# Interface substitutions in a nanobody designed against Veg

The target was Veg, a small bacterial protein, and the binder was a nanobody (VHH).

Target sequence: MPKSILDIKNSIDCHVGNRIVLKANGGRKKTIKRSGILKETYPSVFIVELDQDKHNFERVSYTYTDVLTENVQVSFEEDNHHESIAH

Starting nanobody: EVQLVESGGGLVQPGGSLRLSCAASGFTFTDRTFIGWVRRAPGKGEELVAYIVLRGGRTWYADSVKGRFTISADISKNTAYLQMNSLRVEDTAVYYCARVTSFYNLYPNFDYWGQGTLVTVSS

The site on Veg comprised its N-terminus, a helical region from Ile8 to His15, the nearby Gly17 and Asn18, and a strand from Val72 to Phe76 leading into an acidic loop. The nanobody's third complementarity-determining region (CDR3) paired with this strand through backbone hydrogen bonds, while CDR1 and CDR2 met the helix. Numbering is sequential along each chain and follows no antibody scheme.

All structures and binding outcomes described here were computed, and none was measured. Each nanobody mutant was made from, and compared with, the best design to that point, termed the reference.

## CDR1 and CDR3 across the helix and strand

Predicted affinity improved after substitution of phenylalanine 34 to tryptophan in CDR1. The phenylalanine had rested against target Cys14, His15 and Glu78; the indole left Cys14 and added Phe76 and Glu77. Its broader surface probably outweighed the loss of a hydrogen bond from binder Tyr51 to target Ser11. This mutant became the reference.

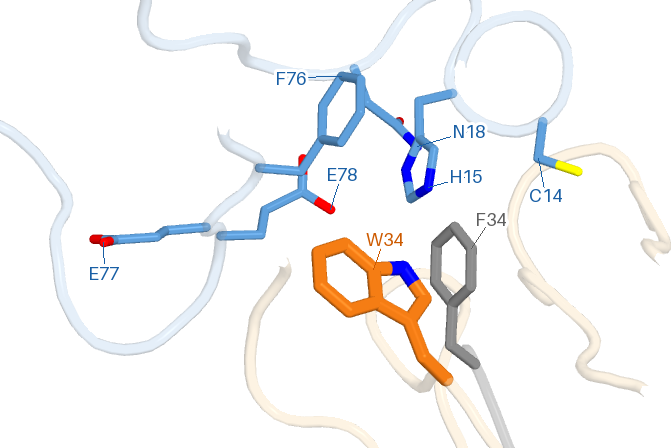
Phenylalanine 34 (old side chain, gray) to tryptophan (new, orange), with target residues in blue, including His15, Phe76 and Glu78. Only one of the repeated predictions is pictured each time, with dashes for its possible hydrogen bonds; the text follows the consensus of the predictions, so the two can differ.

Modelled binding of the asparagine 105 to methionine mutant, in CDR3, seemed weaker than that of the reference. Methionine kept the contacts with target Gln73 and Val74 and reached Val67, but a backbone hydrogen bond to Ser75 disappeared. Binder Leu106 also lost its backbone bond and packing with target Val74, suggesting looser strand pairing. The substitution was not retained.

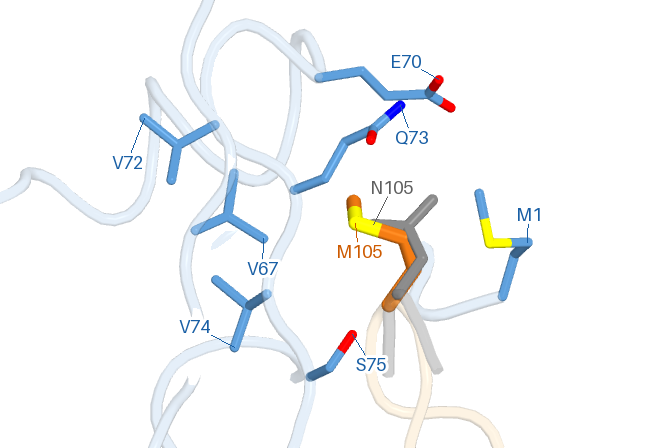
Asparagine 105 to methionine, with target Val67, Gln73, Val74 and Ser75.

For tyrosine 107 to valine, the computed binding outlook was positive. Tyrosine had lain against target Met1 and hydrogen-bonded to its backbone, whereas valine only grazed that residue. The contacts did not explain the gain. Val107 was carried forward.

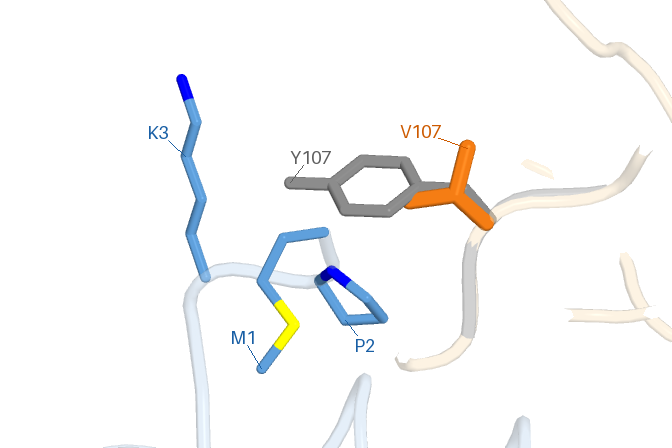
Tyrosine 107 to valine, beside target Met1, Pro2 and Lys3.

With leucine 106 changed to glycine, binding was expected to be far poorer. Leucine had nestled among target Pro2, Ile8, Ser11, Ile12, Val74 and Phe76, a largely hydrophobic pocket between helix and strand. The mutant could not be placed reliably on Veg, consistent with the loss of an anchor and a more flexible loop. Leu106 stayed.

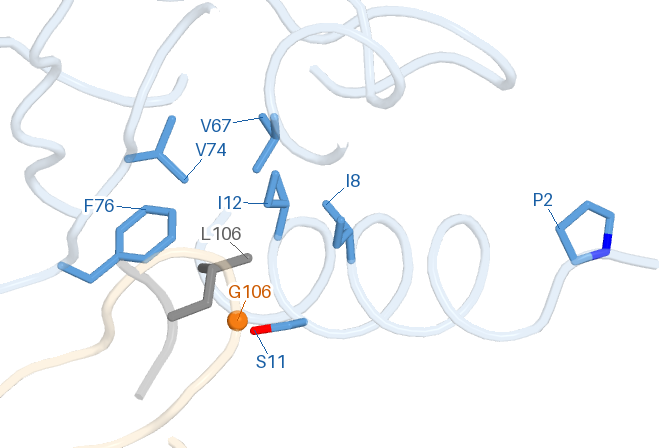
Leucine 106 to glycine, with target Pro2, Ile8, Ile12, Val74 and Phe76.

## The end of the helix and the strand edge

Interaction with Veg was predicted to be disfavoured by valine 53 to glutamine in CDR2. Valine had made marginal contact with target Cys14, His15 and Asn18, and glutamine formed a hydrogen bond to Asn18. However, binder Trp34 exchanged target Phe76 and Glu77 for Cys14, which may have cost more than the new bond supplied. Valine was kept.

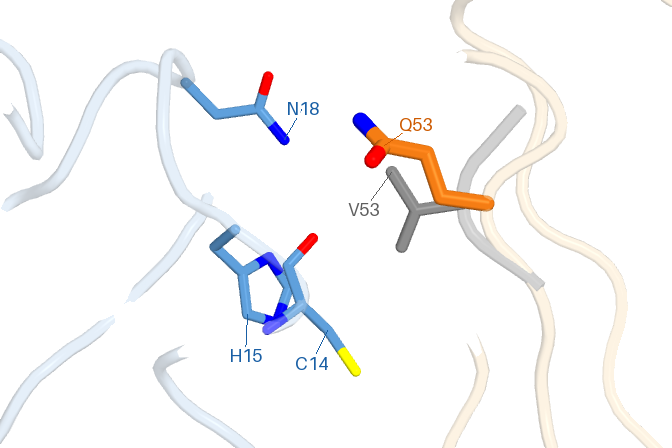
Valine 53 to glutamine, near target Cys14, His15 and Asn18.

The mutant combining arginine 99 to threonine with phenylalanine 103 to valine showed reduced binding in the prediction and was set aside. Position 99 lost only a glancing contact with target His81. Val103 preserved the backbone bond and packing with target Phe76 but no longer reached His15, and binder Leu106 lost contact with target Phe76. Removing a ring that bridged helix and strand was a plausible cause, although neither substitution was tested alone.

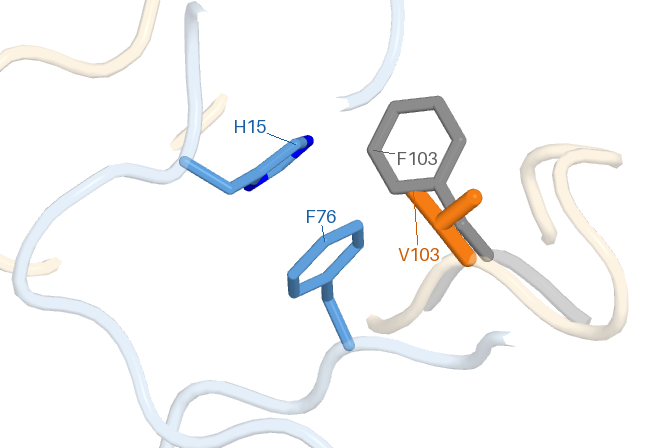
Phenylalanine 103 to valine, with target His15 and Phe76.

Computed affinity fell after substitution of asparagine 105 to tyrosine. Tyrosine retained the asparagine's contacts with target Gln73, Val74 and Ser75 and added hydrogen bonds to Lys23 and Gln73. The contacts therefore did not account for the decline, though surface hydrogen bonds often yield little because they replace bonds to water. The reference stood.

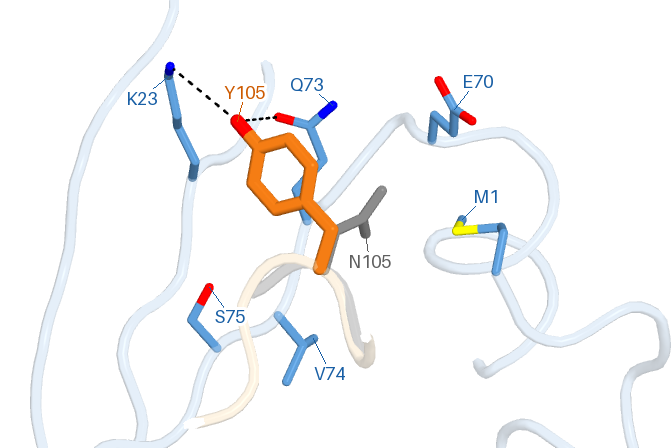
Asparagine 105 to tyrosine, with target Lys23, Gln73, Val74 and Ser75.

With arginine 55 to leucine and asparagine 105 to methionine together, modelled binding seemed stronger than for the reference. Arginine had skimmed target Gly17 and Asn18, whereas leucine settled against Gly17. Methionine lay against target Met1, Glu70 and Gln73, and binder Tyr104 gained a hydrogen bond to that glutamine, although the same two backbone bonds were lost as in the earlier methionine mutant. The different outcome could have reflected Leu55 or a better fit for methionine now that Val107 was present. Both substitutions entered the reference.

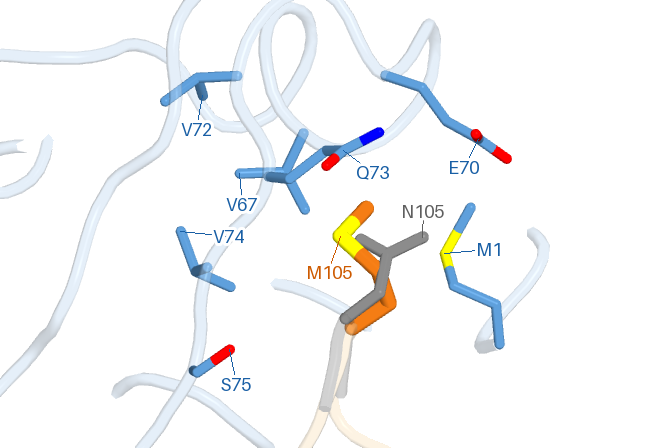
Asparagine 105 to methionine, with target Met1, Glu70, Gln73 and Val74.

The predicted outlook for tyrosine 51 to histidine was negative. Both rings contacted target Cys14, but binder Arg58 lost its hydrogen bond to the backbone of target Asp13. The larger tyrosine may have helped to hold CDR2 against the helix, and it was retained.

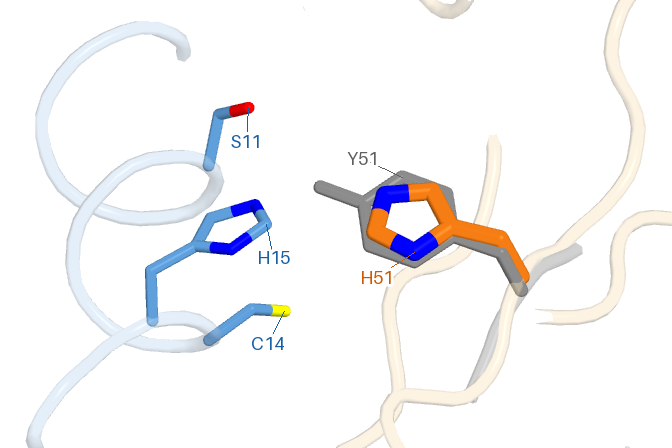
Tyrosine 51 to histidine, beside target Ser11, Cys14 and His15.

## CDR3 and its flanks

When asparagine 109 was changed to arginine, binding was expected to be comparable. Neither side chain made a persistent contact with Veg, so the added charge apparently found no partner. The reference was left as it was.

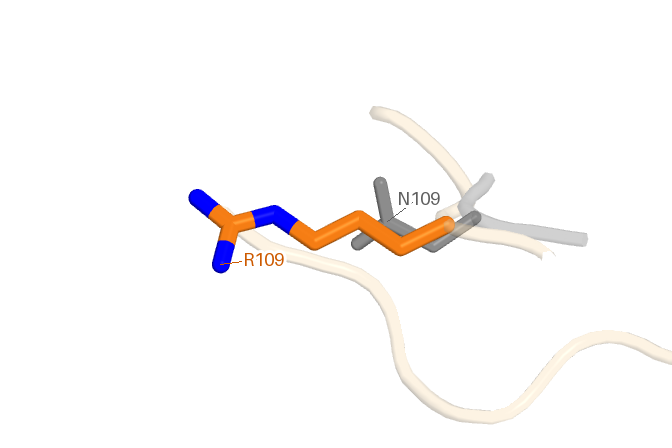
Asparagine 109 to arginine, with no target residue close enough to be drawn.

The modelled interaction was favoured by valine 100 to isoleucine combined with threonine 101 to serine. Position 100, previously without a stable contact, now brushed target Asn80. Serine kept the threonine's light contacts with target Glu77 and Glu78 and also approached Asn80. A better fit along the acidic loop was possible, but such faint contacts explained little and singled out neither substitution. Both were carried forward.

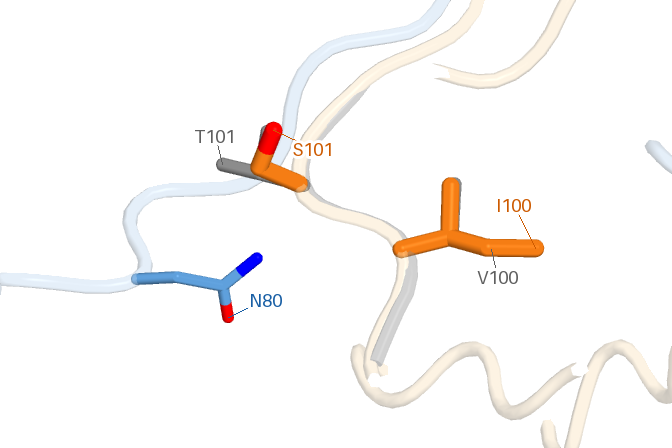
Valine 100 to isoleucine and threonine 101 to serine, with target Asn80.

The mutant carrying tyrosine 104 to glutamine and methionine 105 to leucine showed reduced predicted binding. Leucine reproduced the methionine's contacts with target Met1, Gln73 and Val74. Glutamine lost the tyrosine's hydrogen bond to target Gln73 and only skirted Val74, Ser75 and Glu77. That bond offered one explanation, but an effect of the branched leucine could not be excluded. Neither was adopted.

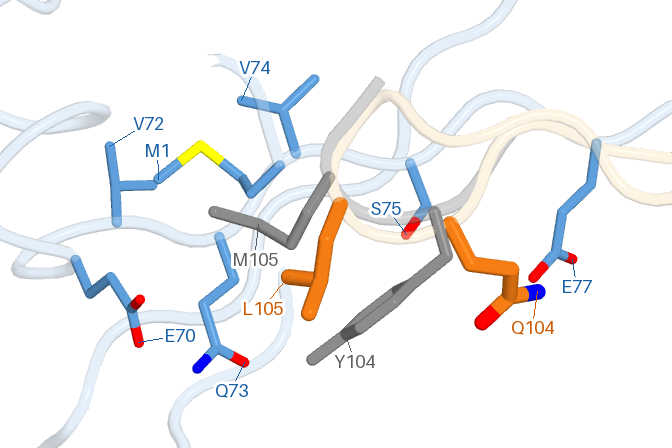
Tyrosine 104 to glutamine and methionine 105 to leucine, with target Met1, Gln73, Val74 and Glu77.

Predicted affinity dropped sharply after two reversions, tryptophan 34 to phenylalanine and methionine 105 to asparagine. In the reference, tryptophan hydrogen-bonded to target Asn18 and lay against Phe76; phenylalanine did neither, although it touched His15. Asparagine restored the backbone bonds along the strand, but binder Tyr104 lost its bond to target Gln73. Fuller strand pairing apparently could not offset these combined losses, and the reference was kept.

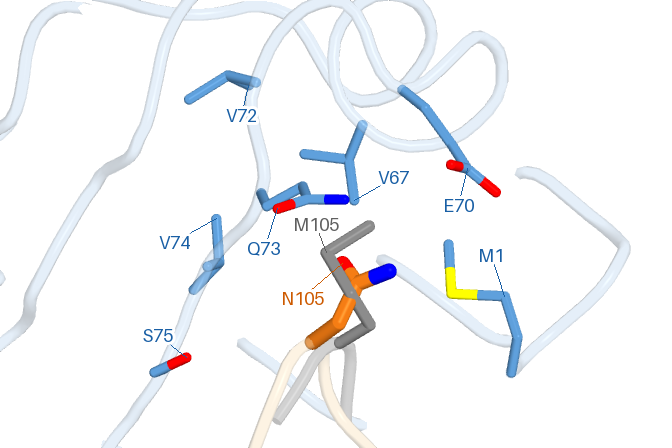
Methionine 105 to asparagine, with target Met1, Gln73, Val74 and Ser75.

## The pocket, the helix face and the acidic loop

Computed binding with arginine 32 to histidine and leucine 106 to glycine seemed far weaker than for the reference. Histidine kept the arginine's packing against target Glu78 and added a hydrogen bond to it. Glycine vacated the pocket, leaving only a trace of contact with target Ser11. The earlier glycine mutant suggested that this vacancy dominated. Both substitutions were discarded.

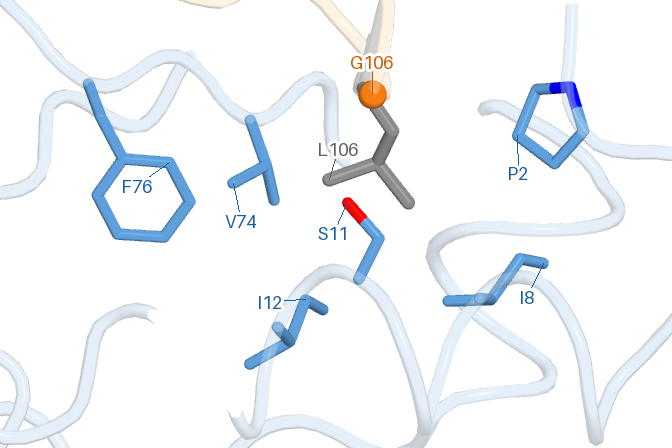
Leucine 106 to glycine, with target Ile8, Ser11, Ile12 and Val74.

For arginine 58 to methionine with isoleucine 100 to glutamine, the modelled outlook was strongly negative. Arginine had bonded to the backbone of target Asp13 and rested on Cys14, while isoleucine had only brushed Asn80. No dependable binding geometry emerged for the mutant, which was dropped. A methionine side chain cannot donate the arginine's hydrogen bond, a possible cause that could not be separated from the change at position 100.

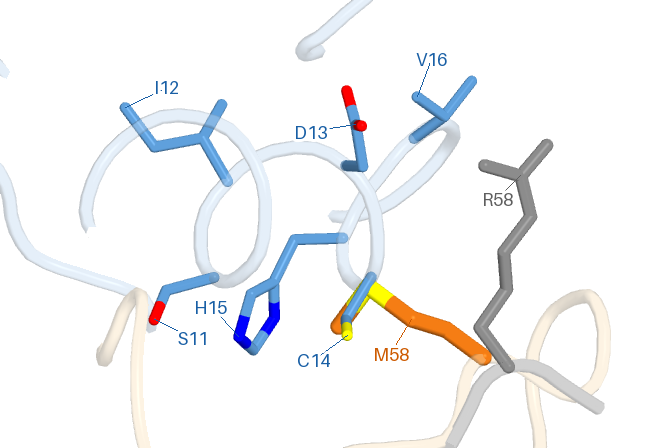
Arginine 58 to methionine, overlaid on the reference pose, with target Asp13 and Cys14.

With tyrosine 51 changed to asparagine, binding was expected to be poorer. The short amide lost the contact with target Cys14, and a new salt bridge from binder Arg99 to target Glu83 apparently did not compensate. As with histidine, a smaller polar residue seemed less suited to this face of the helix. Tyr51 remained.

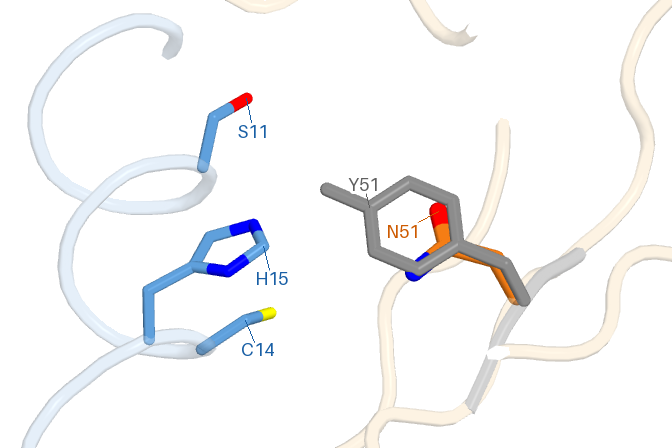
Tyrosine 51 to asparagine, beside target Ser11, Cys14 and His15.

The computed interaction was heavily disfavoured by leucine 106 to glycine, made alone in the current reference. Packing against target Pro2, Ile8, Ile12 and Val74 vanished, Ser11 was scarcely touched, and binder Met105 lost target Met1. The glycine thus sufficed for a large predicted loss without any change at position 32, and it was again rejected.

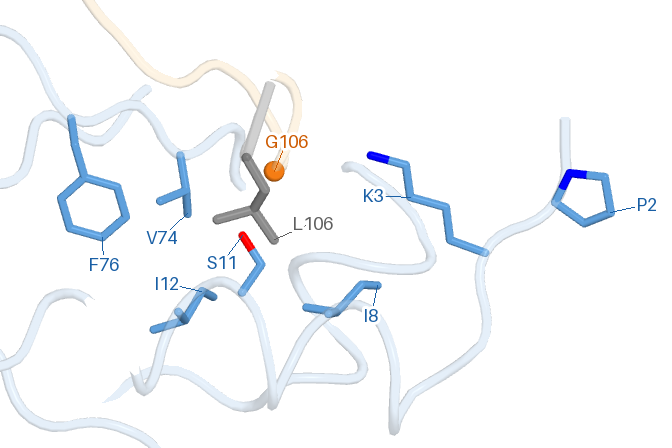
Leucine 106 to glycine, with target Pro2, Ile8, Ser11, Ile12 and Val74.

The serine 102 to arginine mutant showed essentially unchanged binding in the prediction. Both residues lay against target Glu77, and arginine added a salt bridge to it. The attraction may have been cancelled by the cost of desolvating the charges and ordering a long side chain. Serine was kept.

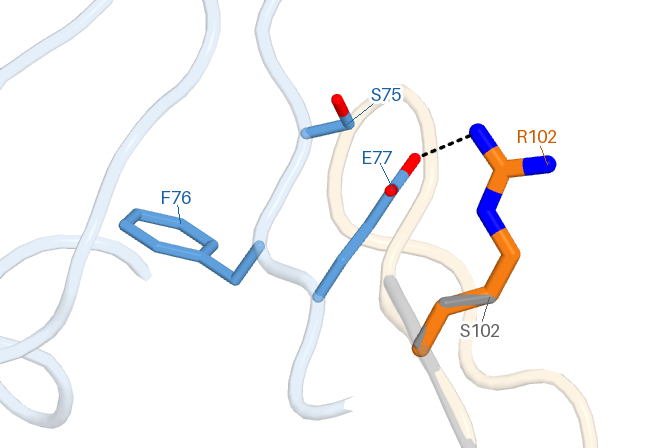
Serine 102 to arginine, with target Ser75, Phe76 and Glu77.

Predicted affinity was greatly reduced after leucine 106 to aspartate together with aspartate 111 to arginine. Leucine had filled the pocket, whereas Asp111 had only grazed target Asn80 and His82. The mutant could not be positioned with confidence and was not kept. A carboxylate facing the hydrophobic pocket was the likelier cause, although the two substitutions were not separated.

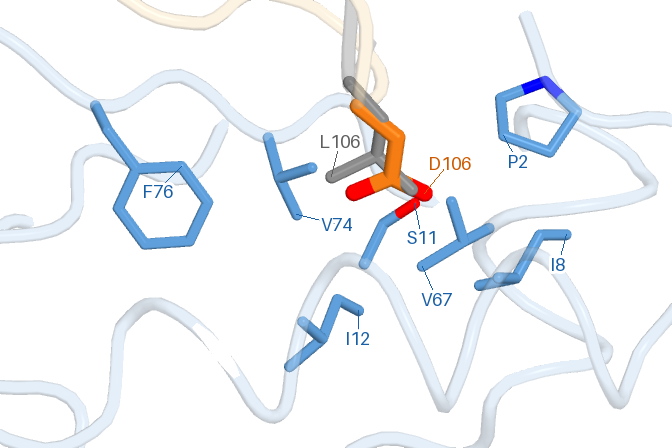
Leucine 106 to aspartate, overlaid on the reference pose, with target Ile8, Ile12, Val74 and Phe76.

## The interface as a whole

The best design carried Trp34, Leu55, Ile100, Ser101, Met105 and Val107. It was predicted to bind far better than the starting nanobody, and its interface was modelled with confidence.

Final nanobody: EVQLVESGGGLVQPGGSLRLSCAASGFTFTDRTWIGWVRRAPGKGEELVAYIVLLGGRTWYADSVKGRFTISADISKNTAYLQMNSLRVEDTAVYYCARISSFYMLVPNFDYWGQGTLVTVSS

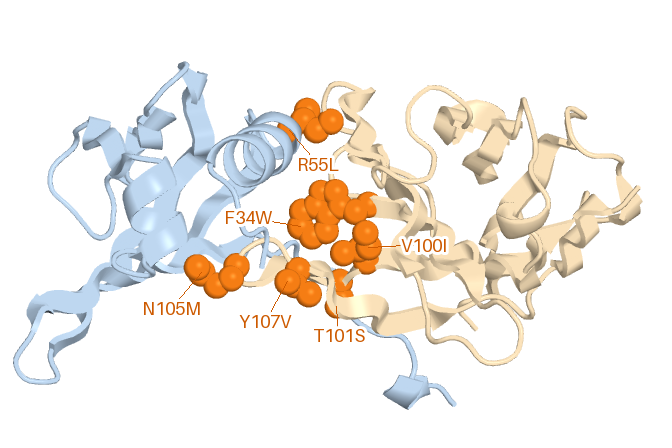
The final complex, with Veg pale blue, the nanobody pale orange and side chains that differ from the start as orange spheres.

The predictions most clearly favoured a hydrophobic anchor, leucine, at binder position 106, seated among target Pro2, Ile8, Ile12 and Val74. Beside it, the preferred CDR3 paired its backbone with the target strand, with an aromatic residue at 103 spanning target His15 and Phe76 and a tyrosine at 104 bonding to target Gln73. Methionine at binder position 105 was favoured only in combination with other substitutions.

In CDR1 and CDR2, the predictions favoured large aromatic residues: tryptophan at 34, reaching from target Asn18 to Phe76 and the acidic loop, and tyrosine at 51, against target Cys14. The preferred design also had nonpolar residues at 53 and 55 and an arginine at 58 bonded to the helix backbone, although the evidence for binder positions 55, 58, 103 and 104 came only from double mutants.

The predictions argued against emptying the pocket and probably against placing a charge in it, and also against smaller polar residues at binder position 51, glutamine at 53 and tyrosine at 105. Extra hydrogen bonds or salt bridges at the rim brought no dependable predicted gain, and the favoured designs were those that preserved close packing across both helix and strand.